Substitutions in a helical minibinder modelled against the lipoprotein Blc

Target, the bacterial outer membrane lipoprotein Blc: MLKLVATLAIASTTMVFLSACSSAPDNPLPRPESVDLQRFMGDWYVIGFIPLPPESEAHNGIENYRLGDDGRIYTTYTFNKGSFDGPVKRYTPEATVVEGSDGTAWKMQFLWPFAADYRIAYVTSDYRETIIARPSRDYVWLMSRDPGMSDARYQSYVQRIEDMGYDVSEFRRQPQQPLNER

Starting binder, 71 residues: DDDDADELRREMDKIFIDAIFFVIEILADIEDDDDDDDDDEEEREILKELLIEMLMRLREIMEEMVRERRR

Modelled complex:
């Protein structure tokens, strides 16, 4: 009798734990079918964002990506803080590409051993404009190979970001000077 | 309750990435105050490990909260 009760209690606990497992989010981020990682590398100007705390005052922000021989992505993010003449800040996190994501999902490591989920949610067919998003819809980056973007094109991207489920009242331009003024 | 748990996970994910950057800022400030001797460098390494352990515990608590919300 005692052994049967103990066996049932263990089995019930196990079934409850297994039943409480995973549930996928109902509204996944959009993604391209794949990302050609080599074409995605190089410099990206941050045109607009919902910023992480350390970049909230960023000016002339540039993300550089480099694909290493080890398959990792080495990133360098630089910006002037507070004004175009403000002190330069530099961050160099590393990323890995999630297997099976076709280059669209990255794990960004800012502080070992933790990783943050990043998604390439949109990239133009010529690889000149992109939206980097997160499943949580907390932070987002609109980036371009050119530091300038027309107001109309910018607003079309604001609408696209809203359609992804972001609160765009928090989305703002990052100030970018024309290249000839740097 | 799946919708509630998903919403809680999104809140927790934001709190956690913000906590990571808070720790990064603490560690950066410590490195900028390096006019002290070598004993302070050992204390900085101990603090770094403690802060990382606190983040790991926070993540465990948050994952448990999300699991319980799913029932």
């Amino acid at each position: 009798m005692l052994k049967l009760v103990a066996t049932l209690a263990i089995a019930s606990t196990t079934m409850v734990f297994l039943s409480a497992c995973s549930s996928a989010p109902d509204n996944p981020l959009p993604r391209p079918e794949s990302v050609d990682l080599q074409r995605f590398m190089g410099d990206w100007y941050v045109i607009g964002f919902i910023p992480l705390p350390p970049e909230s005052e960023a000016h002339n922000g540039i993300e550089n990506y480099r694909l290493g021989d080890d398959g990792r992505i080495y990133t360098t993010y630089t910006f002037n803080k507070g004004s175009f003449d403000g002190p330069v800040k530099r961050y160099t996190p590393e990323a890995t590409v999630v297997e099976g994501s076709d280059g669209t999902a990255w794990k960004m490591q800012f502080l070992w051993p933790f990783a943050a989920d990043y998604r390439i949610a949109y990239v133009t067919s010529d690889y000149r404009e992109t939206i980097i998003a997160r499943p949580s819809r907390d932070y987002v980056w609109l980036m371009s190979r050119d530091p300038g973007m027309s107001d109309a094109r910018y607003q079309s991207y604001v609408q696209r970001i809203e359609d992804m489920g972001y609160d765009v009242s928090e989305f703002r331009r990052q100030p970018q000077q024309p290249l000839n003024e740097r | 309750d799946d919708d509630d748990a998903d919403e809680l996970r999104r809140e927790m994910d934001k709190i956690f990435i913000d906590a990571i950057f808070f720790v990064i800022e603490i560690l950066a400030d410590i490195e900028d105050d390096d006019d002290d001797d070598d004993d302070d460098e050992e204390e900085r390494e101990i603090l770094k490990e403690l802060l990382i352990e606190m983040l790991m515990r926070l993540r465990e608590i948050m994952e448990e909260m999300v699991r319980e919300r799913r029932r």

The site consists mostly of target loops, spanning Leu52 to Pro54, Phe110 to Phe114, and Arg134 to Tyr139, together with the strand residues Tyr91, Ala116 and Tyr118. It offers a broad nonpolar surface with a polar edge. All structures and outcomes described here come from prediction, and none from experiment.

In the starting binder, Phe16 and Ile20 of helix 1 join Ile52, Leu55, Met56 and Arg59 of helix 2 around target Phe114. Binder Ile17, Phe21, Val23 and Ile24 cover neighbouring, largely nonpolar surface, while Lys14 and Asp18 hydrogen-bond to target Tyr139. Each mutant is built on and compared with the incumbent, the best design up to that point.

K14R, R59Y and R70K: predicted binding deteriorates sharply versus the incumbent. The pose shifts, and binder residue 14 trades its contact with target Asp138 and hydrogen bond to Tyr139 for a salt bridge to Glu170. Binder Tyr59 loses the arginine's contact with target Phe114, and residue 70 remains off the interface. The salt bridge apparently cannot offset the losses, although no single mutation can be blamed.

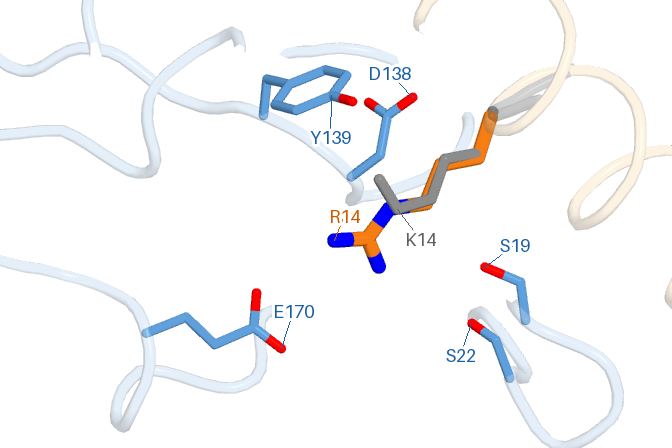
K14R near target Asp138, Tyr139 and Glu170, with the old side chain in gray, the new one in orange and target residues in blue. Here and below, any dashes link polar atoms that lie close in one sampled model; some don't hold up in repeat predictions, and the text doesn't count them.

With I17L, F21G and L55M, the binder is predicted to underperform the incumbent. In a shifted pose, binder Leu17 keeps the isoleucine's contacts with target Leu52, Ala116 and Arg134 and adds Phe110 and Tyr139, while Met55 still meets Phe114. Gly21, however, only grazes target Pro54, where the phenylalanine covered Leu52, Pro54 and Phe110. Removing that ring plausibly leaves a gap, and glycine also weakens helices, but its effect is not isolated.

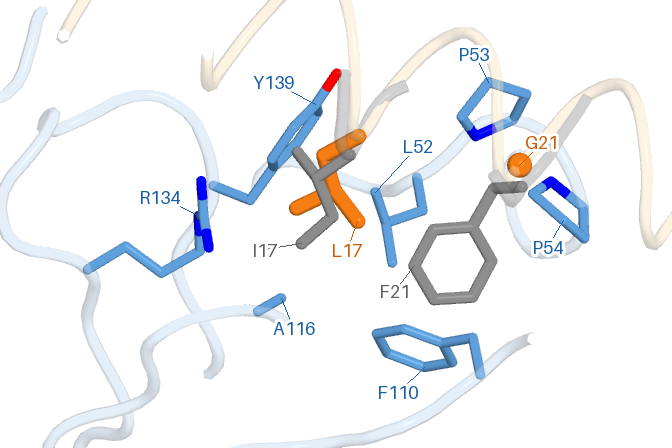
I17L and F21G among target Leu52, Pro54, Phe110 and Arg134.

I52V may leave the binder about as potent as the incumbent, by prediction. The shorter side chain, in helix 2, retains target Phe114 and reaches Leu111 as the pose adjusts, and binder Glu25 gains a hydrogen bond to target Tyr91. The isoleucine's extra carbon seems dispensable, but the mutation is not kept.

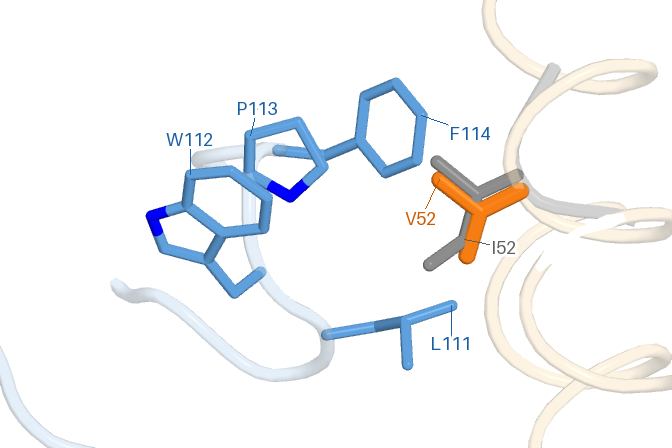
I52V beside target Leu111 and Phe114.

I17V, L55P and R70A: modelled binding falls far below that of the incumbent. No reliable pose emerges, so new contacts cannot be assigned. Valine shortens the side chain that lay against target Leu52, Ala116 and Arg134, and proline probably disrupts helix 2 where it meets target Phe114. Either could contribute, whereas binder Arg70 had no stable contact to lose.

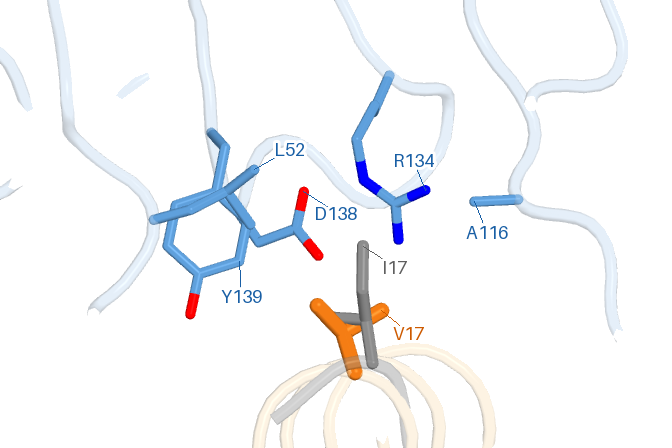
I17V laid onto the earlier pose, near target Leu52, Ala116 and Arg134.

The mutant carrying F16S, I20M and E25Y is predicted to underperform the incumbent by a wide margin. Its placement on the target is uncertain. Serine removes a binder ring from target Phe114, methionine replaces a branched side chain lying on Leu111 and Phe114, and tyrosine adds bulk near Pro54. Weakened packing around Phe114 is a reasonable but unproven cause.

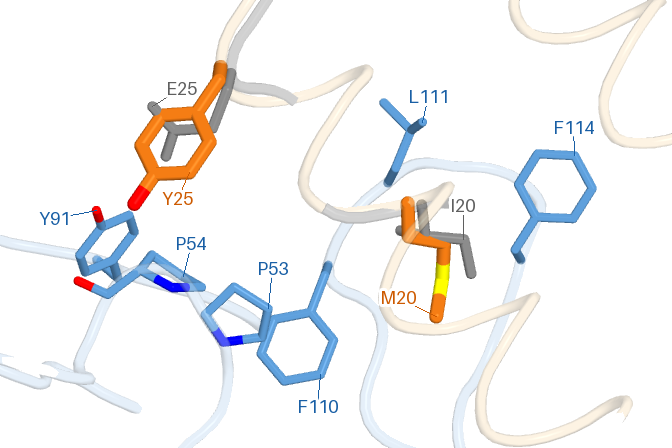
I20M and E25Y laid onto the earlier pose, near target Pro54, Tyr91, Leu111 and Phe114.

R70E is expected to leave binding potency about level with the incumbent. Neither side chain at this end of helix 2 holds a contact with the target, which probably explains why charge reversal is tolerated. A salt bridge appears elsewhere, between binder Asp13 and target Arg134, without evident benefit. The mutation is set aside.

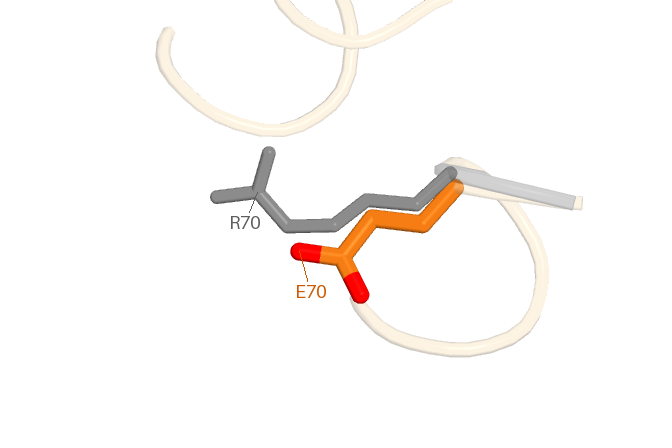
R70E, with no target residue close enough to be drawn.

I52K: computed binding deteriorates versus the incumbent. The isoleucine rested on target Phe114, but the lysine only brushes Leu111, Trp112 and Phe114, and binder Val23 loses target Leu111. Since valine is tolerated here, the likely problem is a charged, flexible side chain in a nonpolar setting.

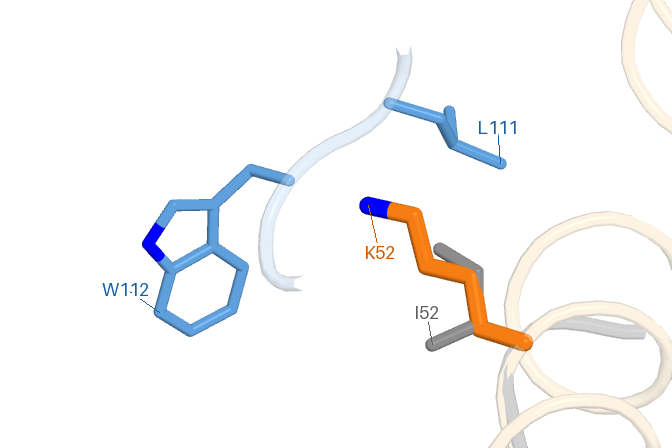
I52K near target Leu111 and Trp112.

With L55F, the binder is predicted to perform far worse than the incumbent. Binder Leu55 lay against target Phe114, and the mutant has no dependable pose. Both residues are hydrophobic, so shape is the probable issue: a rigid ring may crowd Phe114 or the binder's own helices.

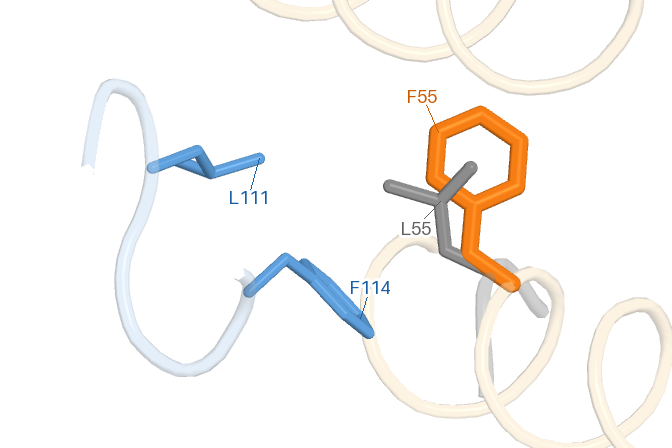
L55F laid onto the earlier pose, beside target Leu111 and Phe114.

I17E, I20W and I52D may render the binder much less potent than the incumbent, according to the prediction. The complex cannot be modelled with confidence. Two isoleucines that covered target Leu52 and Phe114 become acids, which are costly to bury, and a third becomes a bulky indole beside Leu111 and Phe114. Their separate effects are unresolved.

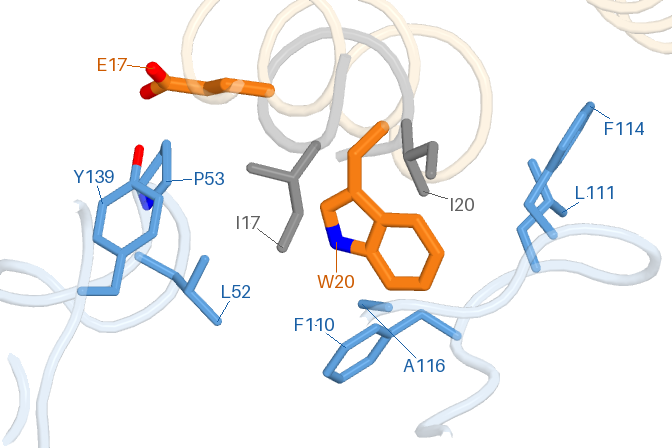
I17E and I20W laid onto the earlier pose, near target Leu52, Leu111, Phe114 and Ala116.

R59F: predicted binding deteriorates steeply versus the incumbent. Like the earlier tyrosine, the phenylalanine fails to keep the contact that binder Arg59 made with target Phe114. A long, flexible side chain may suit this part of helix 2 better than a ring, though one lost contact hardly explains so large a drop.

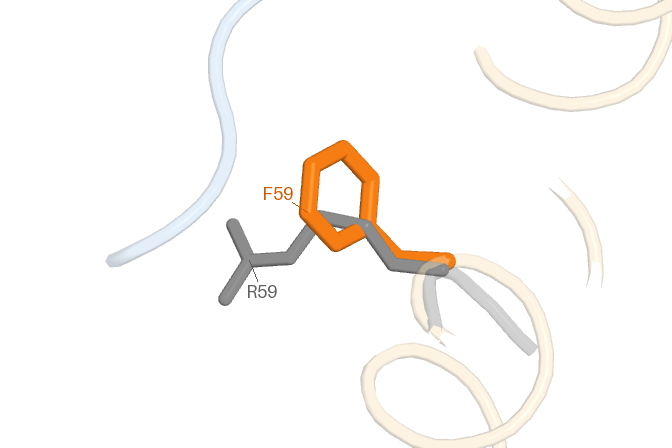
R59F, with no target residue near enough to appear.

With E11K, the binder is predicted to outperform the incumbent. Neither residue at this helix 1 position touches the target consistently, but the pose shifts and binder Lys14 now packs against target Tyr139 as well as hydrogen-bonding to it. The benefit seems indirect, perhaps arising from altered charge on a very acidic binder. This mutant becomes the incumbent.

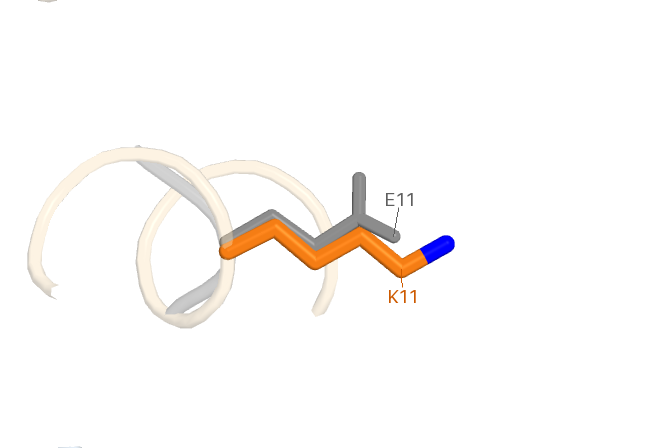
E11K, with no target residue within drawing range.

F21M, M54R and M65E are predicted to render the binder more potent than the incumbent. Binder Met21 preserves the phenylalanine's contacts with target Leu52, Pro54 and Phe110, so this patch does not require a ring. Binder positions 54 and 65 stay off the interface, where charged residues may suit solvent better than methionine. As the pose shifts, binder Glu25 settles against target Pro54 and Ile20 leaves Leu111. Credit cannot be divided, and all three mutations are carried forward with E11K.

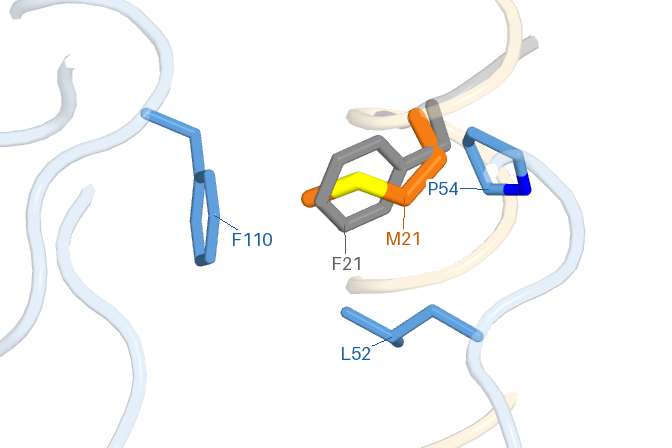
F21M against target Leu52, Pro54 and Phe110.

I24V: modelled binding holds steady versus the incumbent. In an altered pose, the valine keeps target Phe110 and exchanges Leu111 for Tyr91, while binder Met21 loses target Leu52. This part of helix 1 appears to accept either branched side chain, and the isoleucine stays.

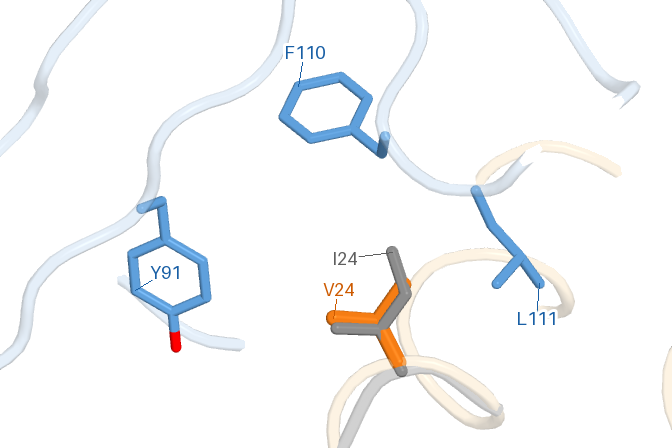
I24V among target Tyr91, Phe110 and Leu111.

With I17A, the binder is predicted to fall far short of the incumbent. Binder Ile17 now lies against target Leu52, Arg134 and Tyr139, and trimming it to a methyl group leaves no credible pose. Alanine suits helices well, so lost packing is the likelier cause. This single mutation marks position 17 as a probable anchor.

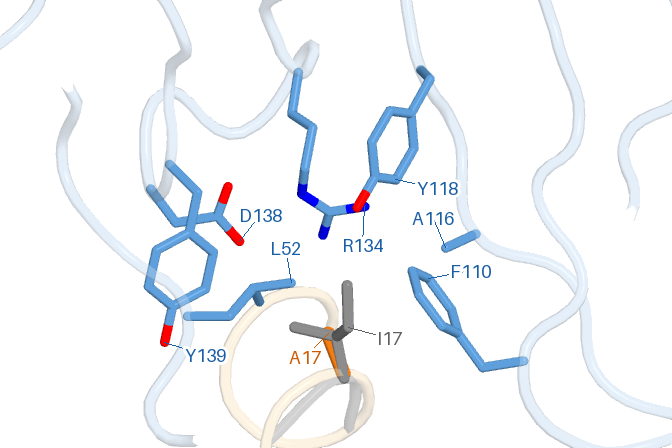
I17A laid onto the earlier pose, near target Leu52, Arg134 and Tyr139.

I20W is expected to render the binder far less potent than the incumbent. Where the isoleucine met only target Phe114, the tryptophan also reaches Phe110, Leu111, Ala115 and Ala116. However, binder Arg10 and Asp13 lose target Ser136, and Lys14 no longer packs against Tyr139. The large ring may lever helix 1 away from the polar edge, so that added local contact costs more than it gains.

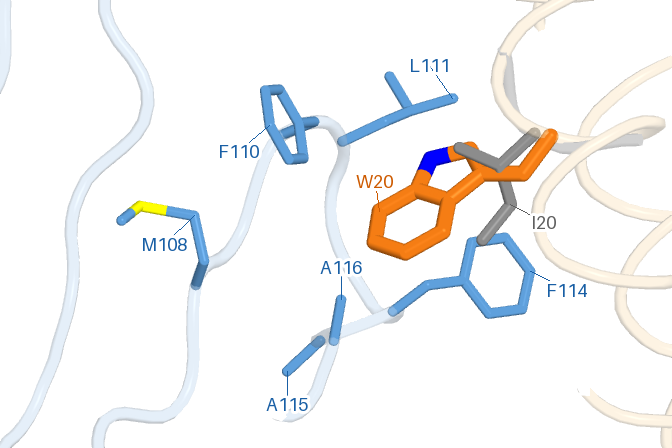
I20W among target Phe110, Leu111, Phe114, Ala115 and Ala116.

E7A: computed binding holds steady versus the incumbent. The glutamate, early in helix 1, had no lasting contact, and the alanine only skims target Ser22 and Ala24. Binder Arg10 gains contact with target Ala24 and a hydrogen bond to the backbone of Pro25, but these peripheral additions seem to count for little. The mutation is not adopted.

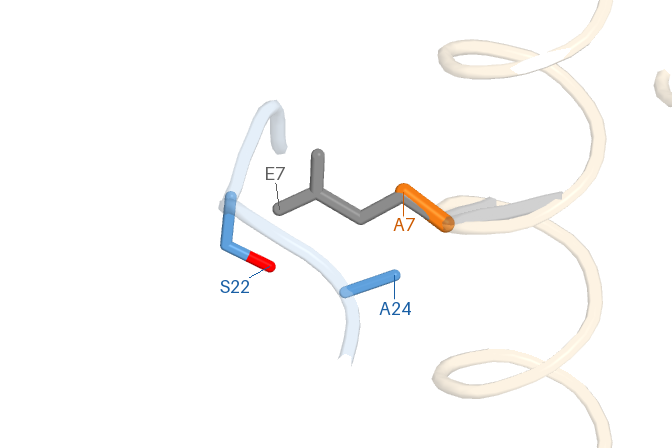
E7A near target Ser22 and Ala24.

With I52V, now on the updated background, the binder is predicted to perform like the incumbent. Both side chains lie against target Leu111 and Phe114, again suggesting that a small branched hydrophobe suffices. The isoleucine is retained.

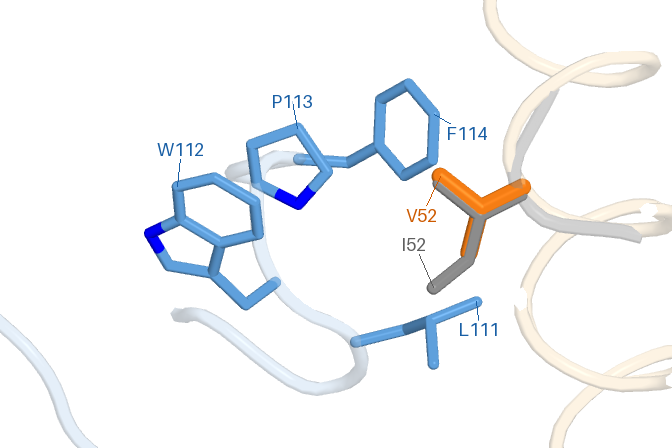
I52V beside target Leu111, Trp112, Pro113 and Phe114.

I20Q may leave the binder as potent as the incumbent, in the prediction. Glutamine keeps the isoleucine's contact with target Phe114, presumably through its methylene groups. Set against the tryptophan result, this suggests that size matters more than strict hydrophobicity at binder position 20. The incumbent is unchanged.

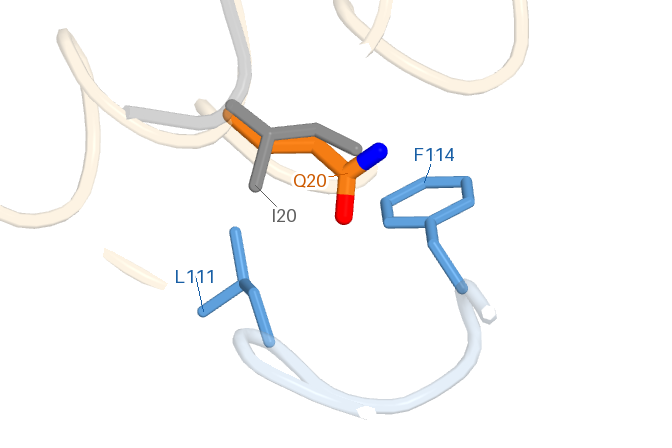
I20Q beside target Leu111 and Phe114.

The best design overall carries E11K, F21M, M54R and M65E. It is predicted to bind better than the starting binder, with a confidently modelled interface.

Final binder: DDDDADELRRKMDKIFIDAIMFVIEILADIEDDDDDDDDDEEEREILKELLIERLMRLREIMEEEVRERRR

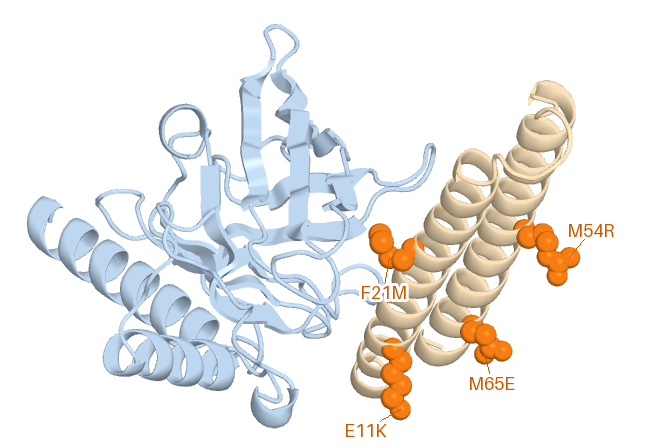
The final complex, with the target in pale blue, the binder in pale orange and side chains that differ from the start as orange spheres.

The predictions favor a binder that surrounds target Phe114 with well-fitted, mostly nonpolar side chains at positions 16, 20, 52, 55 and 56. Position 20 accepts isoleucine or glutamine, position 52 isoleucine or valine, and position 55 prefers leucine to phenylalanine. Along helix 1, they favor a substantial aliphatic residue at 17, methionine or phenylalanine at 21 over target Leu52, Pro54 and Phe110, and a branched hydrophobe at 24. The favored design also keeps polar hydrogen-bonding partners: binder Asp13 for target Ser136, Lys14 and Asp18 for Tyr139, and Glu25 for Tyr91. Away from the interface, lysine at 11 is favored, and charged residues at 54 and 65 are compatible with improvement.

The predictions disfavor alanine at binder position 17, tryptophan at 20, lysine at 52, and phenylalanine at 55 or 59, even though Arg59 is not among the final contacts. Glycine at 21, proline at 55 and acids at 17 or 52 are also suspect, although they occur only alongside other mutations. Extra contacts bring no predicted advantage when they come at the expense of the hold on target Ser136 and Tyr139.